User: The target is a bacterial DNA-binding response regulator, and the binder is a 74-residue minibinder.

Target sequence: MTPIRVVLVDDHRVVTQSLKAWLESFPDIRVVGVAANGESAIDRIVEWSPDVVLQDLLMPGGIDGIETTKRIRQLCPSTRVIALTASIDEPRMTGVLRAGASGYVRKNAEPEALVDAVRAVAKGRTVIDPAAARALAEATDTPSESLTPREIDVLRLLALGQSNRDIAAALGVGEETIKTHVSRVLAKLHVDNRAQAIVEALRRRLVSVDEL

Starting binder: SMTLEDVFEELVESKPRSIEEAIDFLEEKIKKADPELAPELREIIEYLKKNEGDTIGEVMFKIFQLYTEFVELR

Predicted structure:
Amino acid sequence: MTPIRVVLVDDHRVVTQSLKAWLESFPDIRVVGVAANGESAIDRIVEWSPDVVLQDLLMPGGIDGIETTKRIRQLCPSTRVIALTASIDEPRMTGVLRAGASGYVRKNAEPEALVDAVRAVAKGRTVIDPAAARALAEATDTPSESLTPREIDVLRLLALGQSNRDIAAALGVGEETIKTHVSRVLAKLHVDNRAQAIVEALRRRLVSVDEL
Amino acid sequence: SMTLEDVFEELVESKPRSIEEAIDFLEEKIKKADPELAPELREIIEYLKKNEGDTIGEVMFKIFQLYTEFVELR
Repeated sequence: MTPIRVVLVDDHRVVTQSLKAWLESFPDIRVVGVAANGESAIDRIVEWSPDVVLQDLLMPGGIDGIETTKRIRQLCPSTRVIALTASIDEPRMTGVLRAGASGYVRKNAEPEALVDAVRAVAKGRTVIDPAAARALAEATDTPSESLTPREIDVLRLLALGQSNRDIAAALGVGEETIKTHVSRVLAKLHVDNRAQAIVEALRRRLVSVDEL
Repeated sequence: SMTLEDVFEELVESKPRSIEEAIDFLEEKIKKADPELAPELREIIEYLKKNEGDTIGEVMFKIFQLYTEFVELR
């Protein structure tokens, strides 16, 4: 069994040192790198080739967390990014998810929430903090494009954070069929990835916060 | 002068093995700290006294939570 390889990106040594010690208390998680800023992370990310990056959004000086996320995703497409924040900021959350993040978690969430997010994201799921999901649902009311009933079914399962394999099992179809539906859903929502689709579904009220 | 962030940095560097070691560290810092830090340090100590943790990982997560609350959010 190979541990989940994690990189921490945060300009506060207290954060990186404390989280490293805590995360490494779990046998299925190993911290393979620590960077104090986006530039340092980008310089080392291919060398580290982590499964998951925990990425602070507010790093003063240099490139910000949104740009850092974008660059990591370009350099290491198999590396997944969880944005980690002290406080919810809807525009930054939307920005980092559009940049390709697979998760958005509060620093002051319950201990289980962060560890569970690392594990889930490593398996291909998307994780959005419930408080952040609620903020998205309250922020805008945008007219929906016409999704078919099947596309809405797929979107609801995406919003629950399910992978294509999970969705295929739940709907009793092949995984390739789900890939096609997901592609059509992304196109109709005018988004580039699953995390953005969840954001847009909440903003357009195509799924309700109560179903999540 | 020493900031609250400096105190937290020194705390994690000390690698406390228990909540009690973390509390002892902070109590020594109160003796030497800028008087403006003492109320916040006491508040942190009281939080730690109410919350039990008995592994290095649990202690470090509590330190992470306190840093977020007292430094990043304030």

Where on the target does the binder sit?

Expert: It covers a largely helical patch that includes the target's V14, V15, L19, A21 and W22, bordered by R13 and the loop residues H12, A86 and K107. The binder meets it with helices 1 and 4. All structures and binding outcomes here are computational predictions, with no experimental measurements behind them.

User: Could F64Y strengthen the starting binder's hold on the target?

Expert: No, predicted binding stays about level. The binder's F64, in helix 4, rests against the target's V15, L19 and K107. Tyrosine keeps those contacts and adds a hydrogen bond to the K107 backbone, while binder E13 loses one to target Q17. The new bond may only repay the cost of taking a hydroxyl out of water. The starting design stays.

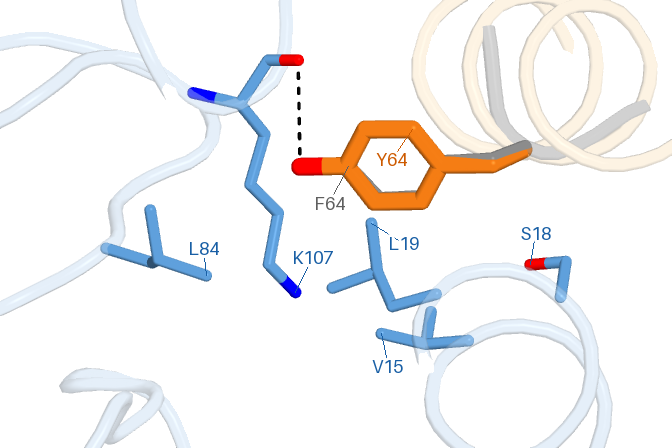
F64Y, with the old side chain gray, the new one orange, and target residues including V15, L19 and K107 blue. In every panel, a dashed line is a polar contact in that particular model; the text goes by what most predictions agree on, which may be fewer bonds.

User: Is M60F a gain, a loss or neutral for binding?

Expert: A predicted gain. At this helix 4 position, methionine and phenylalanine both lie against the target's S18 and A21. With the partners unchanged, a plausible explanation is that a rigid ring covers these small side chains better than a flexible chain does. The gain comes despite losing the hydrogen bond from binder E13 to target Q17. M60F is carried forward.

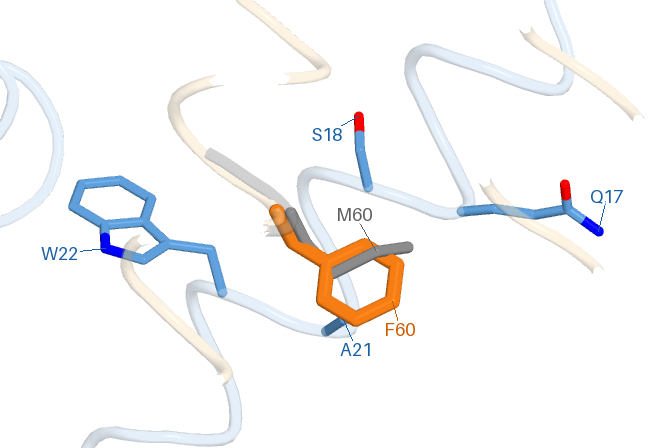
M60F beside target residues Q17, S18, A21 and W22.

User: Where does F61Y+T68A land relative to the best design so far?

Expert: Below it in predicted binding, so neither helix 4 mutation is kept. Y61 retains the target's W22 and P111, adds L19 and E110, and hydrogen-bonds to the A109 backbone. A68 still touches target K107 but gives up A86. Binder Q65 and E72 also gain hydrogen bonds. Those additions may fail to offset a buried hydroxyl or thinner packing at 68, but the two mutations cannot be separated here.

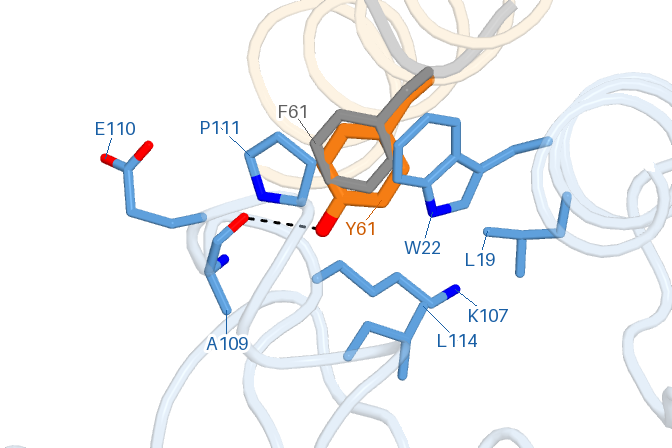
F61Y among target residues including L19, W22, A109, E110 and P111.

User: Could K29E+I56K+F64Y boost binding?

Expert: No, binding is expected to stay about the same, and none is adopted. Binder positions 29, in helix 2, and 56, in helix 4, have no lasting contact with the target before or after, which may be why their charge changes are tolerated. Y64 again bonds to the target's K107 backbone, while binder Q65 loses the bond it makes to the target's A109 backbone in the M60F design.

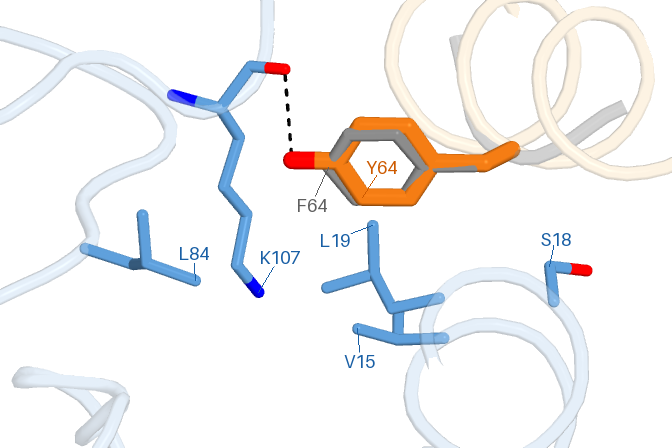
F64Y with target residues V15, S18, L19, L84 and K107.

User: How would you label T68W: gain, loss or neutral?

Expert: A large predicted loss, so threonine stays. Tryptophan touches the same target residues, A86 and K107, but binder E72, a helical turn away, stops packing against both, though it gains a hydrogen bond to target H12. This suggests that the bulky indole crowds its neighbor away from the target's loops.

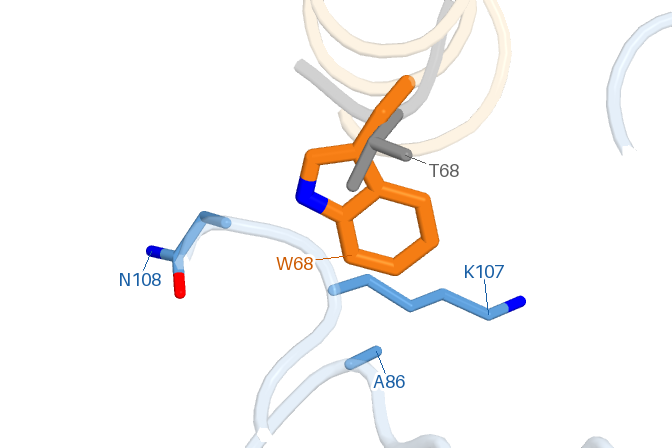
T68W next to target residues A86, K107 and N108.

User: Where does F64Y alone land, now that M60F is in place?

Expert: On par with the best design so far, by prediction, and it is not retained. The ring keeps its partners and adds the hydrogen bond to the target's K107 backbone, while binder T68 and E72 lose touch with target A86. An extra hydrogen bond need not improve the interface as a whole.

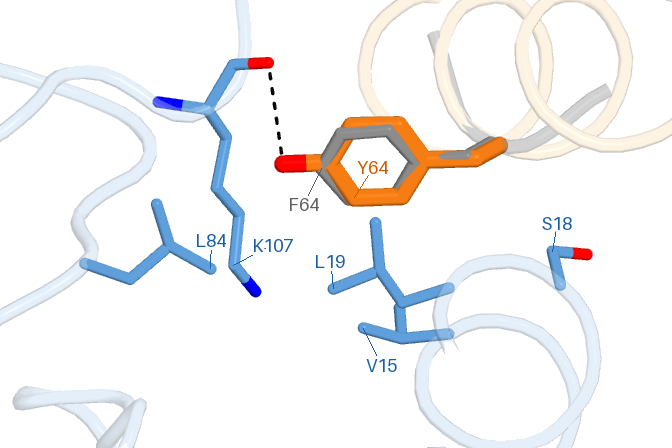
F64Y near target residues including V15, L19 and K107.

User: Could F64Y+Y67D+E72I raise affinity?

Expert: No, predicted binding falls sharply, and the design is dropped. It has no reliable bound arrangement, so its contacts are unknown. Beforehand, binder Y67 in helix 4 covers the target's H12, V14 and V15, and E72 forms a salt bridge with target K107. Since F64Y alone is neutral, suspicion falls on the other mutations. A short, charged aspartate is chemically a poor substitute for a ring lying over valines.

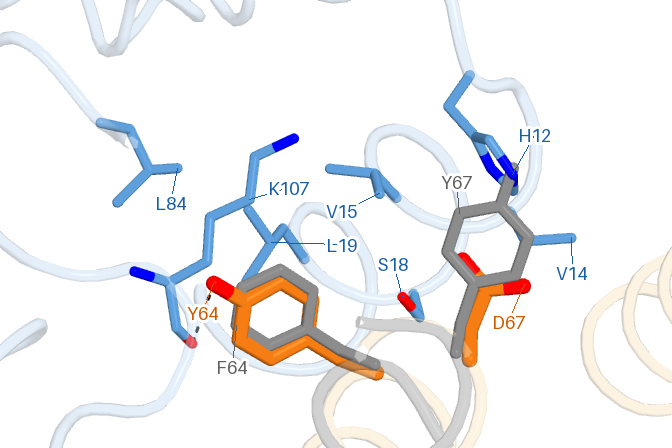
F64Y+Y67D with target residues including H12, V14, V15 and K107.

User: Gain, loss or neutral for F8I+E13K+F61R?

Expert: A loss in computed binding, so none is kept. In helix 1, I8 preserves the contact with target V14, but K13 gives up the salt bridge to target R13 and only grazes Q17. R61 still lies against target W22 and P111, and binder F60, I63 and F64 pick up contacts. The lost charge pairing or a charge on that nonpolar patch could be responsible, though no mutation is isolated.

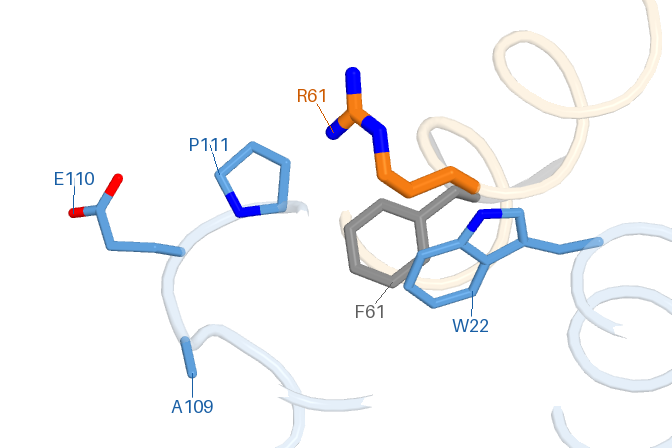
F61R beside target residues W22, A109, E110 and P111.

User: Where does F8E+E9N+I63V stand against the best design so far?

Expert: Far below it in the predictions, with no dependable placement on the target, and it is set aside. Binder F8 and E9 originally press against target V14, which I63 in helix 4 just brushes. All three mutations alter the surroundings of that valine, so losing its nonpolar cover is a reasonable guess.

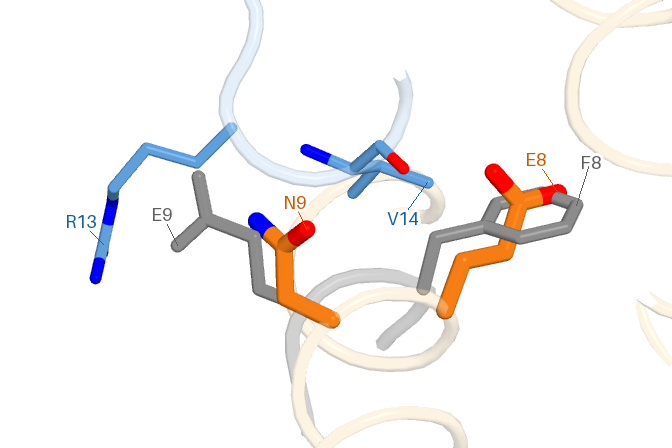
F8E+E9N near target R13 and V14, with the variant overlaid on the earlier design's pose.

User: Could E13D+F64Y+E72I tighten binding?

Expert: Yes, it is predicted to improve binding. D13 preserves the salt bridge to target R13, and Y64 makes its backbone hydrogen bond. E72 touches the target's H12, A86 and K107, pairing with the lysine but also sitting near the negative D56, whereas I72 touches only H12. Binder Q65 loses its bond to target A109, and T68 its contact with A86. Relief of charge repulsion may outweigh these losses. F64Y alone is neutral, but the credit cannot be divided further. All three are carried forward with M60F.

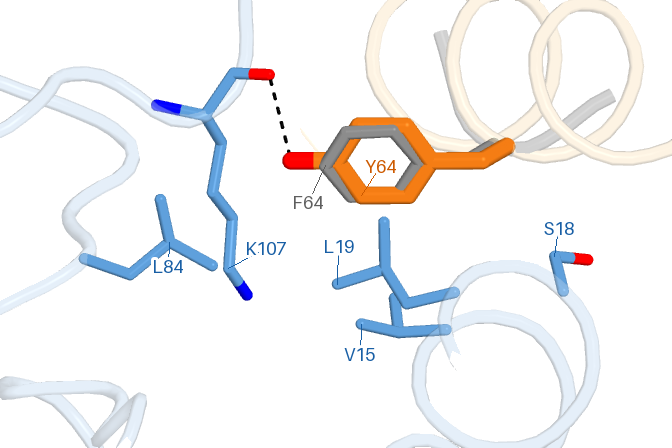
F64Y amid target residues V15, S18, L19, L84 and K107.

User: Which label fits E5I+F60T: gain, loss or neutral?

Expert: Loss, as modelled, and both are discarded. In helix 1, E5 only skims target H12, and I5 has no persistent contact. T60 still touches the target's S18 and A21 and even adds W22. Given the result for M60F, removal of the broad ring is the likelier cause: touching more residues need not mean covering them well.

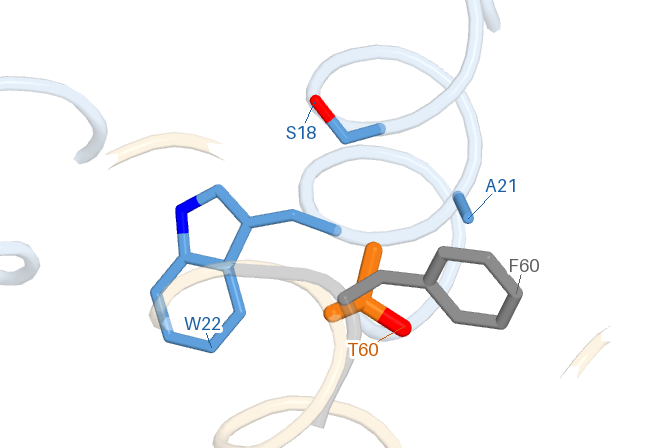
F60T against target residues S18, A21 and W22.

User: Where does G57Y land relative to the best design so far?

Expert: Below it in expected binding, so glycine stays. G57, in helix 4, lies just within reach of the target's A21, W22 and S25, yet tyrosine finds no stable contact at all. Having no side chain here may let the helix approach the target closely.

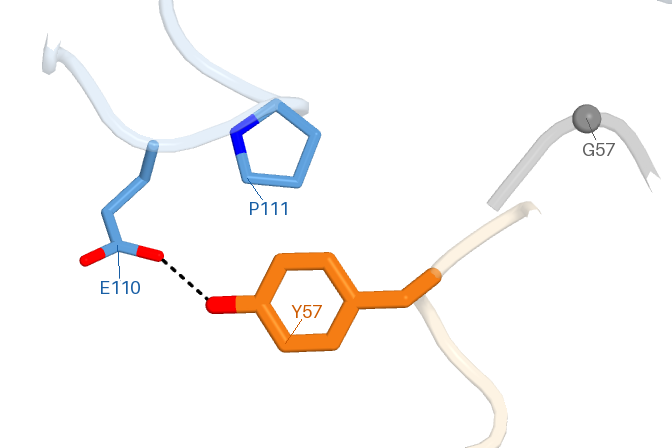
G57Y with target E110 and P111, with the old binder overlaid on the new pose.

User: Could Y64A+Y67E improve binding?

Expert: No, it is predicted to weaken binding greatly, and neither is kept. A64 holds on to target L19 but loses V15 and K107, including the backbone hydrogen bond. E67 keeps target V14 and V15 but loses H12. New contacts from binder I63 and Q65 do not compensate, which suggests that the two rings together form the core of the interface.

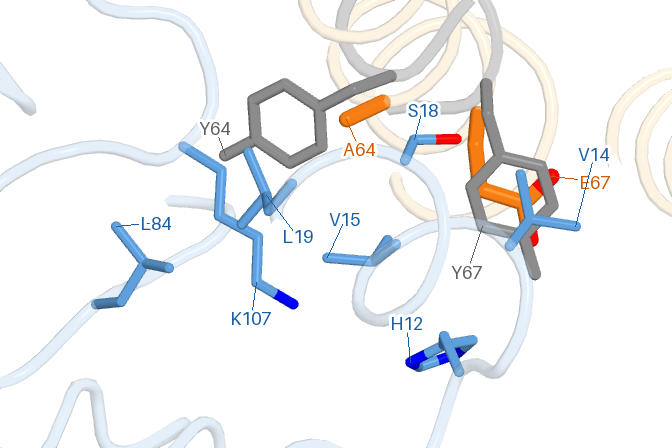
Y64A+Y67E with target residues including H12, V14, V15, L19 and K107.

User: Does I63A+T68E count as a gain, a loss or neutral?

Expert: A large predicted loss, so it is left behind. Beforehand, binder I63 lightly touches target V14 and S18, and T68 rests on target K107. Glutamate might seem a natural partner for that lysine, but no trustworthy complex emerges, so contacts cannot show which mutation does the damage.

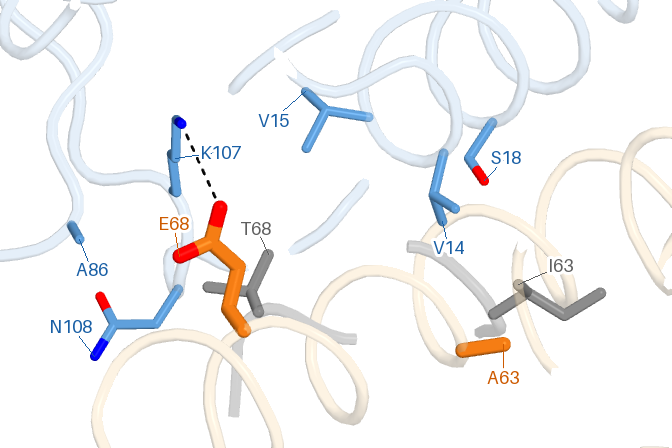
I63A+T68E near target residues including V14, S18, A86 and K107.

User: How does P39G+T68V compare with the best design so far?

Expert: It lands above it in predicted binding, and both mutations are carried forward. Binder position 39, in helix 3, makes no sustained target contact either way, and V68 rests on target K107 as threonine does. Valine swaps a hydroxyl for a methyl at similar size, which may suit the lysine's hydrocarbon stem. The unchanged contacts do not settle this, and G39 could act through the binder's fold.

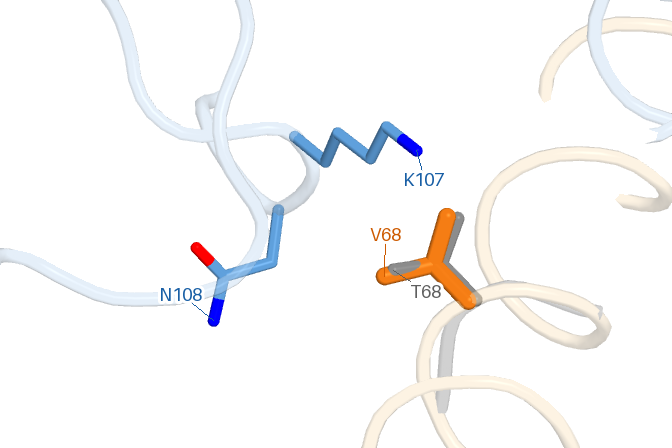
T68V beside target residues K107 and N108.

User: Could D13H+I72S+L73W increase affinity?

Expert: No, computed binding drops steeply, and none is adopted. H13 loses the salt bridge to target R13, and S72 loses the contact with target H12. W73, near the end of helix 4, touches target A86 as leucine does. The vanished contacts could explain the drop, though tryptophan's bulk may contribute.

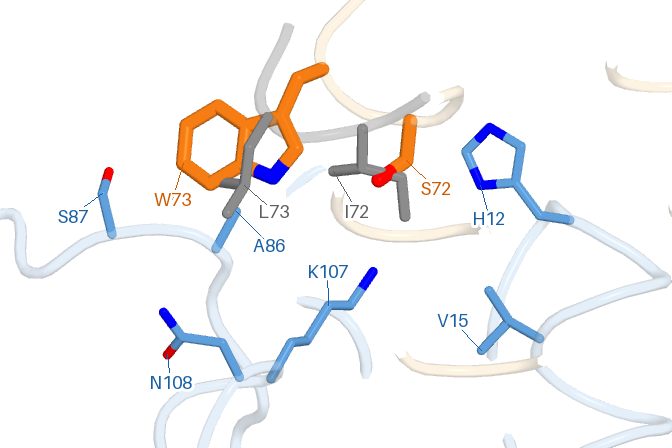
I72S+L73W with target residues including H12, A86 and K107.

User: Which design is best overall?

Expert: The one carrying E13D+P39G+M60F+F64Y+T68V+E72I. It is predicted to bind far better than the starting design, with a confidently modelled interface.

Final binder: SMTLEDVFEELVDSKPRSIEEAIDFLEEKIKKADPELAGELREIIEYLKKNEGDTIGEVFFKIYQLYVEFVILR

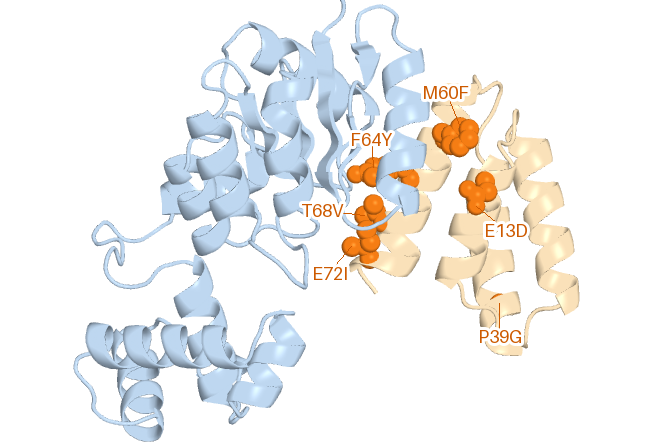
The whole final complex, with the target pale blue, the binder pale orange, and side chains that differ from the start as orange spheres.

User: What does this target want from a binder?

Expert: The predictions favor an aromatic face on binder helix 4: F60 over the target's S18 and A21, F61 against L19, W22 and P111, tyrosine or phenylalanine at 64 against V15, L19 and K107, and Y67 over H12, V14 and V15. Farther along, they favor modest nonpolar side chains, with V68 on target K107, I72 on H12 and L73 on A86. On helix 1, the favored design covers target V14 with F8, E9 and V12, and pairs the acidic E9 and D13 with target R13.

They disfavor bulky rings at binder positions 57 and 68. Designs that trade interface rings for small or charged residues, or remove the acid at 13, also fare worse in predicted binding. Most of these preferences come from combined mutations, so the overall pattern is firmer than any one residue's share in it.